# Tuning a nanobody against a DUF91 domain-containing protein

The target is a DUF91 domain-containing protein, or possibly one domain of it. Its site spans a loop, an acidic helix and a neighbouring strand. The binder is a nanobody with three variable loops, CDR1 to CDR3.

Target sequence: MMCEEMGFNAVKELSTIDGARIDLAILRENEKILAIEFENSYKWIKQRVLYNAIKVHRDGFSRLWIVYPFNNKPLRNSWVGSFIEELGVEVEVVHPKEVEEKVRNFLASLVGYDSKL

Starting nanobody: QVQLVESGGGLVQAGDSLTLSCAASGRTSDLYRMGWFRQHPGKEREFVASISLKTGRTYYADSVKGRFTISRDDVKNMVYLQMNSLKPEDTAVYYCAATDAWVGPRNADLYDYWGQGTQVTVSS

Folding the sequences together gives this model.
């Protein structure tokens, strides 16, 4: 698995302490690196992203990627966004066709494949 | 409806500092975030830094973290990029960008308004 080659663990259907589930979680040892939620419907997307942000925050994540193939105009509600940002969760929207490449690139950046002097 | 104008670019030596400015005008009240992207010769545009106009939360590319600081002046509708310890690798055209999206602070595809760009050249 690509994540394991870089020292990360990918966990499907991670159970949270309060009985919810995160679709896909990337961990390093016990560090909560990235939560990924797959959304295959545009309906109620603002509310579902708010729910997912709260869910992953309560389980210790500060990064949430929403895998979402639809138009992102509904994700421009400012009160929801401000609340989520003040909670400390960074939300990204990723197209399903791009998710594997973007995860690989993100994890590579965390292990410092670029030299730092 | 929103116009962005960058200024402050130029030629500097490695190790120097430089401040870029971005003036926003037009219907700016709906903007959620402003940021900076850069484009190296022959390459795709890449994220540098962004700041939420609602929360003040900042984001930085790993390559500039600790050297660059993004800030804002809400009264003047200005966003600034303070660039310290410049390296030849920072040579690029720098673009100011703005969006009303609260998601994707690093994602150029979510920014709707772009400035014309300002050249920064860092000689070794």

Numbering runs sequentially along each chain, with no antibody scheme. Every structure and effect here comes from computer prediction, and none is measured.

At the start, the binder's CDR1 and CDR2 gather around target Glu85 on the helix. CDR3 reaches from target Leu75 and Arg76 in the loop to Glu90 and Val91 on the strand. Each variant is built on and compared with the incumbent, the best design so far.

## Leucine in place of Asp100

What would you expect leucine in place of the binder's Asp100 to do to binding? It is predicted to strengthen it. This CDR3 position gives up a salt bridge with target Arg76, but still packs against it and gains a backbone hydrogen bond with target Asn77. Arginine's long hydrocarbon stem may suit a nonpolar neighbour. The variant becomes the incumbent.

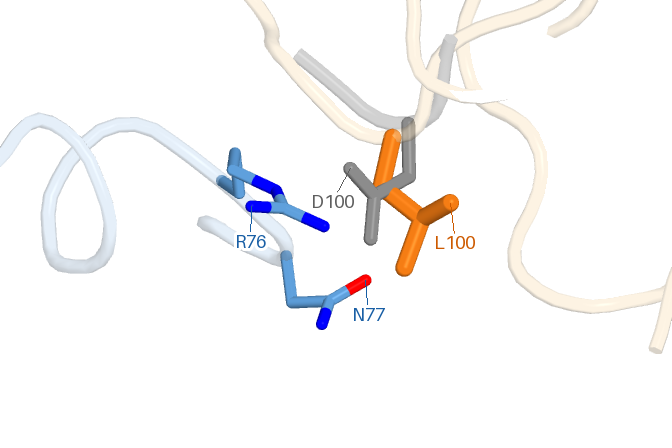
Leucine in place of Asp100 beside target Arg76 and Asn77, with the old side chain gray, the new one orange and target residues blue. These views use one predicted model apiece and draw its polar contacts as dashes; the description keeps to bonds found in a majority of the models.

## Aspartate in place of Arg106

Does aspartate in place of the binder's Arg106 push affinity up or down? Far down, by prediction. The CDR3 arginine forms a salt bridge with target Glu90, whereas the variant has no reliable placement. Repulsion between two acids is a likely cause.

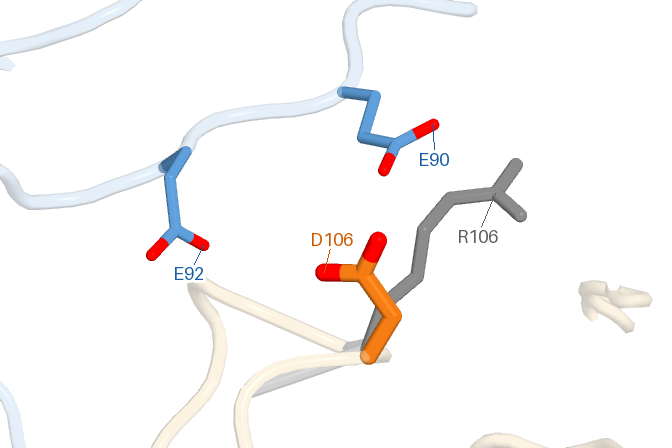
Aspartate in place of Arg106, laid onto the earlier pose, near target Glu90 and Glu92.

## Glycine in place of Ala101

What happens if we go with glycine in place of the binder's Ala101? Predicted binding gets weaker. The CDR3 alanine rests on target Arg76, while glycine only grazes target Asn77 and the binder shifts. Losing the methyl group probably removes support and loosens the loop.

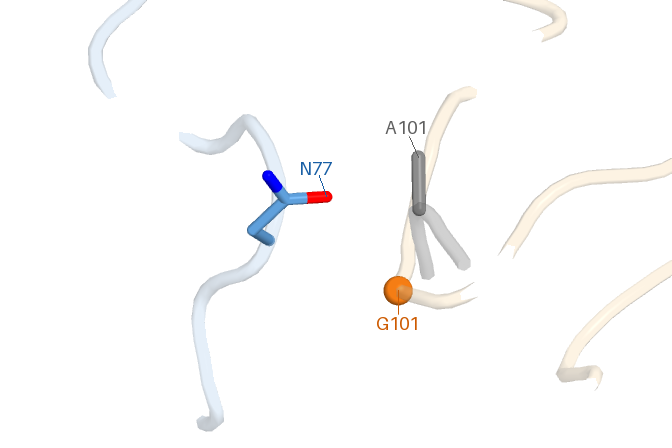
Glycine in place of Ala101 near target Asn77, with the old binder laid onto the new pose.

## Tryptophan in place of Tyr59, tyrosine in place of Asp112

With tryptophan in place of Tyr59 and tyrosine in place of Asp112, the binder matches the incumbent: true or false? False; it is predicted to bind far worse. Position 59 in CDR2 loses its hydrogen bond to target Glu85, and position 112 in CDR3 its salt bridge with target Arg76. Both new rings make packing contacts, apparently a poor exchange, though either mutation could be responsible.

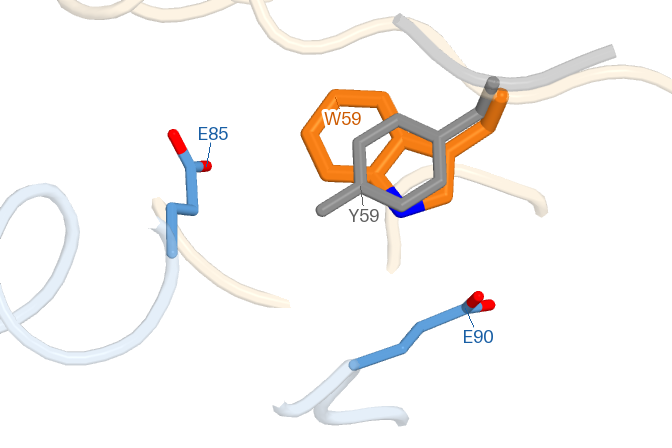
Tryptophan in place of Tyr59 beside target Glu85 and Glu90.

## Leucine in place of Ala101

Does leucine in place of the binder's Ala101 reduce binding? No, it increases predicted binding. Alanine packs only against target Arg76, while leucine also reaches target Asn72 and Leu75. Together with the glycine result, this suggests a space that rewards nonpolar bulk. The mutation is carried forward.

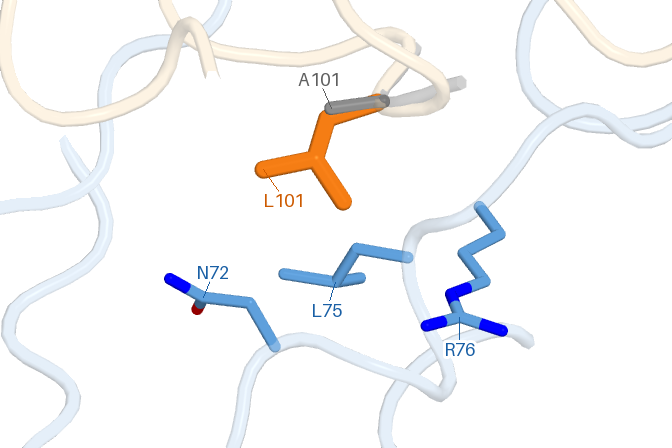
Leucine in place of Ala101 among target Asn72, Leu75 and Arg76.

## Glutamine in place of Trp102

Would glutamine in place of the binder's Trp102 count as affinity maturation? No, it sharply erodes predicted affinity. The CDR3 tryptophan nestles among target Val49, Leu75, Arg76, Gly81, Ile84 and Val91. Glutamine yields no dependable pose, probably because a flexible polar chain cannot fill this largely hydrophobic pocket.

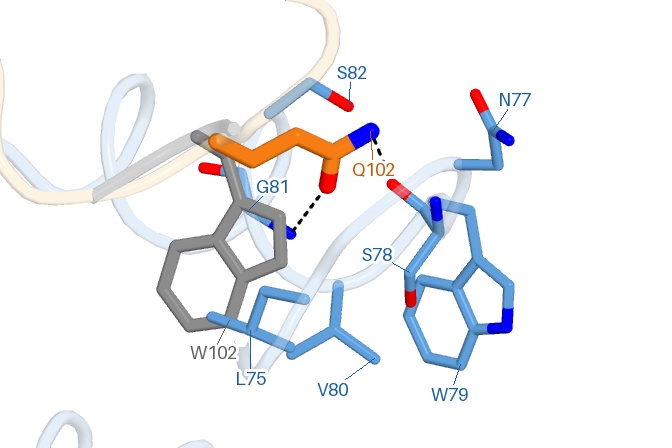
Glutamine in place of Trp102 near target Leu75, Val80 and Gly81.

## Methionine in place of Arg106 and Leu110

What would you expect from methionine in place of both Arg106 and Leu110 in the binder's CDR3? Much weaker binding is predicted. Met106 merely brushes target Glu90 and cannot form the salt bridge, while position 110 is marginal before and after. The lost charge is the likelier cause, although this pair does not isolate it.

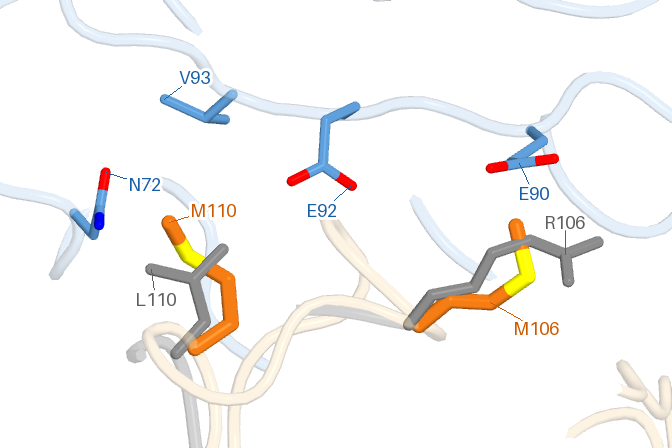
Methionine in place of Arg106 and Leu110 near target Asn72, Glu90, Glu92 and Val93.

## Leucine in place of Gly104

Which way does leucine in place of the binder's Gly104 move affinity? Steeply down, in the prediction. This CDR3 glycine makes a backbone hydrogen bond with target Val91, and with leucine the binder cannot be placed with confidence. So close an approach to the strand may leave little room for a side chain.

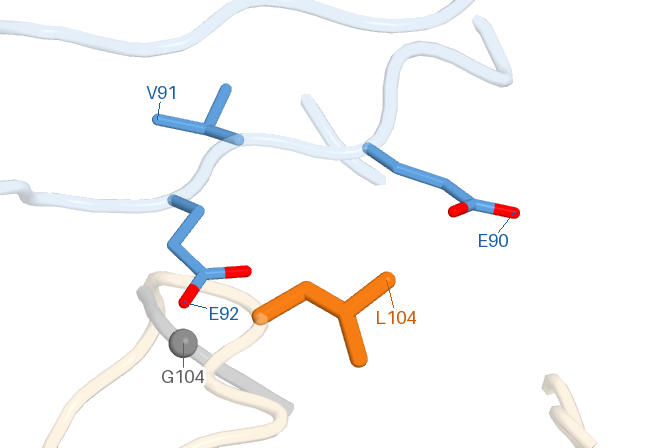
Leucine in place of Gly104 by target Glu90, Val91 and Glu92.

## Arginine in place of Ser29

What happens with arginine in place of the binder's Ser29? Predicted binding is roughly unchanged. Both residues only skim target Asn77, so this CDR1 position seems peripheral. The incumbent stays.

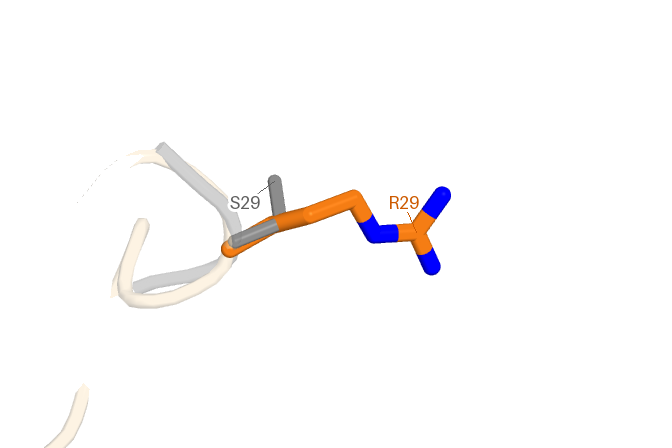
Arginine in place of Ser29, with no target residue close enough to draw.

## Tyrosine in place of Gly104

Tyrosine in place of the binder's Gly104 leaves binding about equal: true or false? False; predicted binding is far worse. The ring finds contacts with target Pro74, Val91 and Val93, but the backbone bond to Val91 disappears. The binder shifts, and its Ser52 loses a hydrogen bond to target Glu85. The new contacts apparently cannot make up for the displacement.

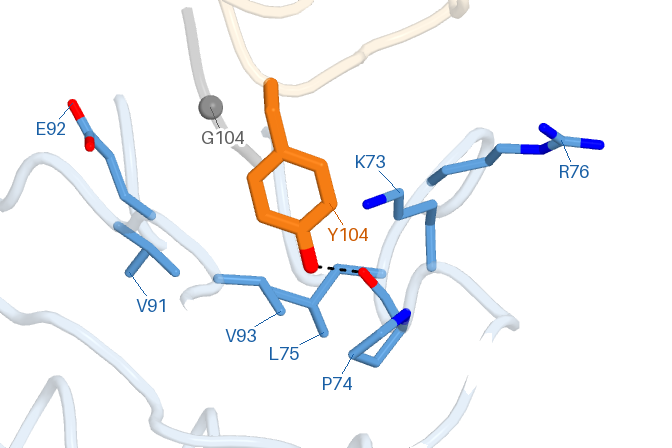
Tyrosine in place of Gly104 among target Pro74, Val91 and Val93.

## Phenylalanine in place of Tyr32 and Trp102

Does phenylalanine in place of both the binder's Tyr32 and Trp102 reduce binding? No, predicted binding rises. In CDR1, Phe32 gives up hydrogen bonds to target Gly81 and Glu85, but still packs against them and Asn77, and adds Ser82. Phe102 keeps its backbone bond with target Leu75, trading contacts with target Val49, Ile84 and Val91 for Lys46 and Val80. Plain rings seem to suit these surfaces, though neither mutation can be credited alone. Both join the incumbent.

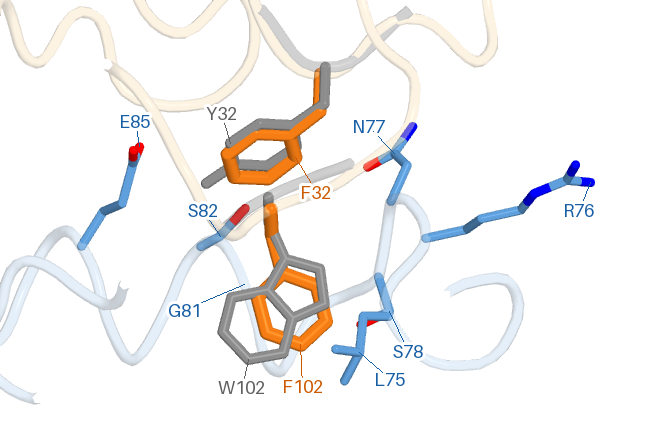
Phenylalanine in place of Tyr32 and Trp102 near target Leu75, Arg76, Gly81 and Glu85.

## Proline in place of Gly104

Is proline in place of the binder's Gly104 an affinity-maturing change? No, predicted affinity falls a long way, and no trustworthy pose emerges. Proline restricts the backbone and lacks an amide hydrogen, either of which could spoil the pairing with target Val91.

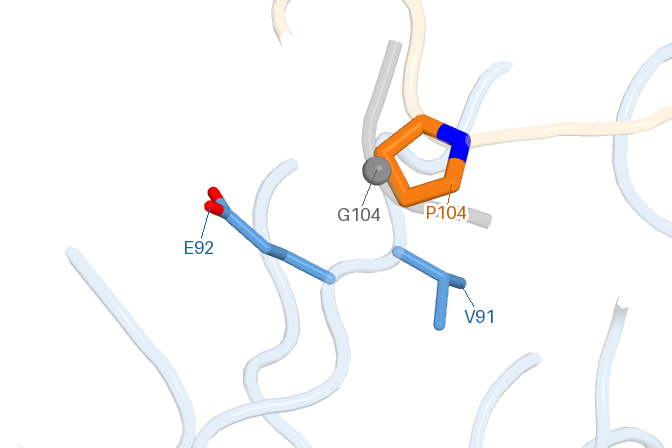
Proline in place of Gly104 beside target Val91 and Glu92.

## Valine in place of Thr55, alanine in place of Leu101

What should valine in place of Thr55, with alanine in place of Leu101, do to the binder's grip? The prediction is that it weakens. Valine in CDR2 keeps packing against the helix but lacks the hydroxyl that bonds to target Glu85. Alanine loses contact with target Asn72 and Leu75. That reversal of an earlier gain could explain the drop, so valine's share is unclear.

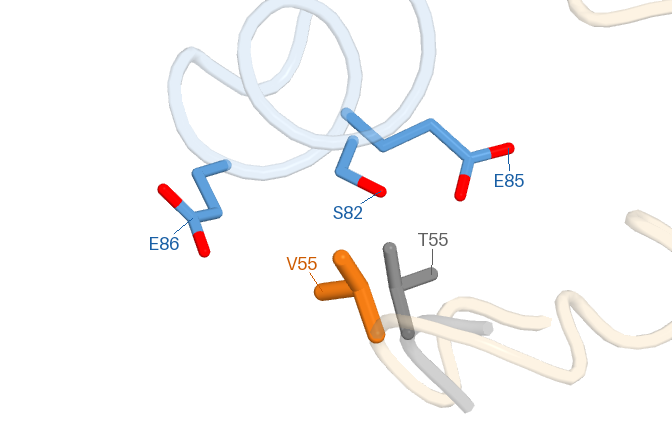
Valine in place of Thr55 beside target Ser82, Glu85 and Glu86.

## Valine in place of Arg33, proline in place of Val103

Do valine in place of the binder's Arg33 and proline in place of its Val103 push affinity up or down? Far down, as modelled, with no reliable pose. Arg33 in CDR1 forms a salt bridge with target Glu85, and Val103 in CDR3 sits against target Leu75, Val91 and Val93. Either the lost charge or a distorted loop could account for it.

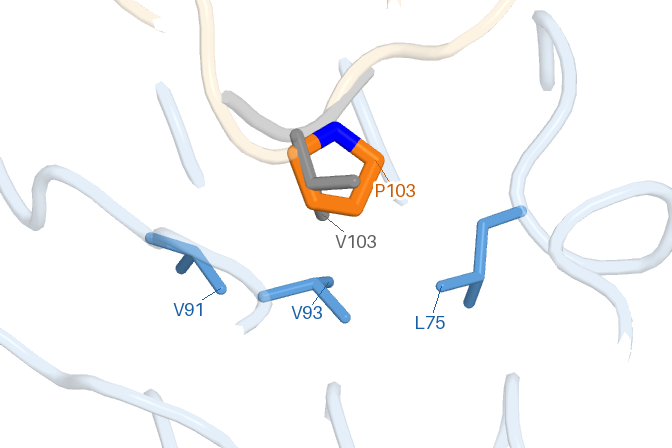
Proline in place of Val103, laid onto the earlier pose, near target Leu75, Val91 and Val93.

## Histidine in place of Arg57, tyrosine in place of Phe102

What happens if the binder takes histidine in place of Arg57 and tyrosine in place of Phe102? Predicted binding gets much weaker. Arg57 in CDR2 bonds to the backbone of target Glu85, a residue the shorter histidine hardly reaches, and binder Tyr59 loses its bond to Glu85 too. Tyr102 keeps most of the pocket contacts, though its hydroxyl may be unwelcome there. The two effects cannot be separated.

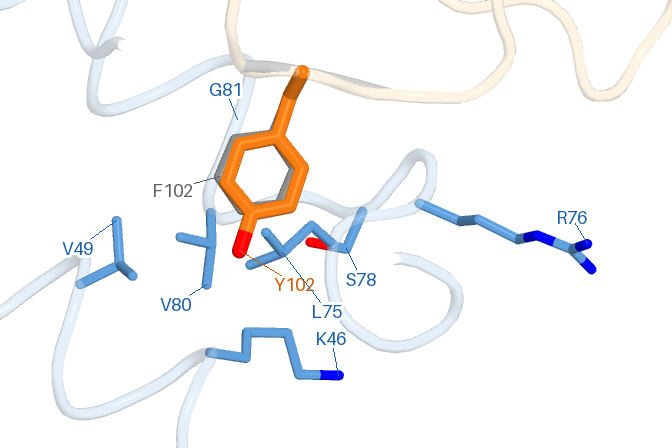
Tyrosine in place of Phe102 among target Lys46, Leu75, Arg76, Val80 and Gly81.

## Valine in place of Phe32

With valine in place of Phe32, the binder holds on about as well: true or false? False; it is predicted to bind far worse. Valine keeps the contact with target Asn77 but loses Gly81, Ser82 and Glu85. It seems too short to cover the helix as a ring does.

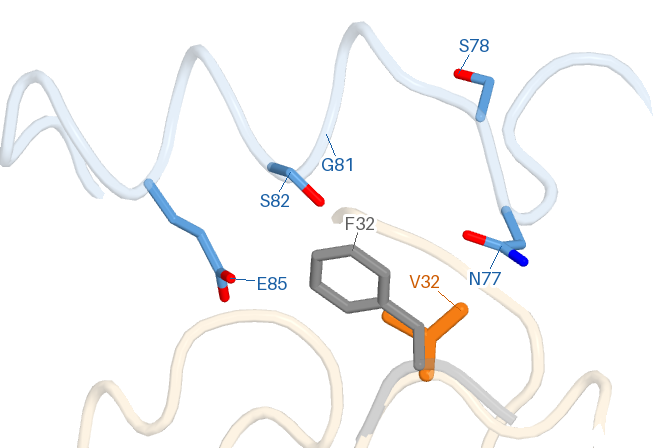
Valine in place of Phe32 near target Asn77, Gly81, Ser82 and Glu85.

## Leucine in place of Phe32, asparagine in place of Arg33

Do leucine in place of the binder's Phe32 and asparagine in place of its Arg33 reduce binding? Yes, predicted binding drops greatly, and the pose becomes uncertain. The variant removes both the ring on the helix and the salt bridge to target Glu85, and either loss may matter.

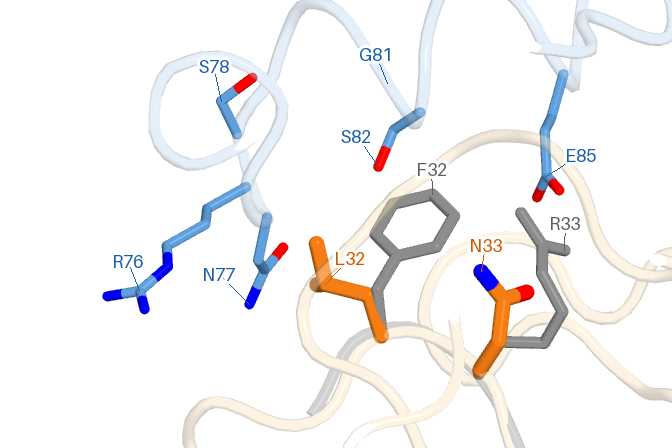
Leucine in place of Phe32 and asparagine in place of Arg33, laid onto the earlier pose, near target Asn77, Gly81 and Glu85.

## The resulting design

The best design carries phenylalanine in place of Tyr32 and Trp102, and leucine in place of Asp100 and Ala101. It is predicted to bind far better than the starting nanobody, with a confidently modelled interface.

Its sequence: QVQLVESGGGLVQAGDSLTLSCAASGRTSDLFRMGWFRQHPGKEREFVASISLKTGRTYYADSVKGRFTISRDDVKNMVYLQMNSLKPEDTAVYYCAATLLFVGPRNADLYDYWGQGTQVTVSS

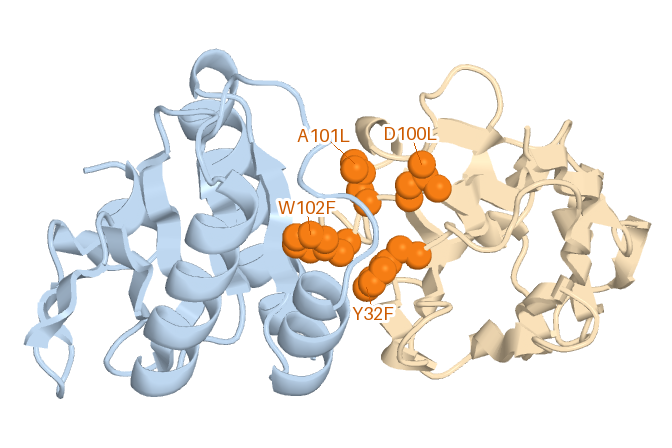
The whole final complex, with the target pale blue, the binder pale orange and the changed side chains as orange spheres.

## What this target wants

The predictions favor nonpolar packing on the target's loop and the adjoining helix. That means leucine at binder positions 100 and 101, around target Arg76, and aromatic rings at 32 and 102, with phenylalanine at both the best combination tried.

They also favor keeping polar partners for the target's acids: binder Arg106 for Glu90, and Arg33, Ser52, Thr55, Arg57 and Tyr59 around Glu85. Support for that second group comes only from modelled contacts and paired mutations. Binder position 104 is best left as glycine, bonded to the backbone of target Val91.

The changes to avoid are an acid at binder position 106, glutamine at 102, small side chains at 32 or 101, and bulk or proline at 104.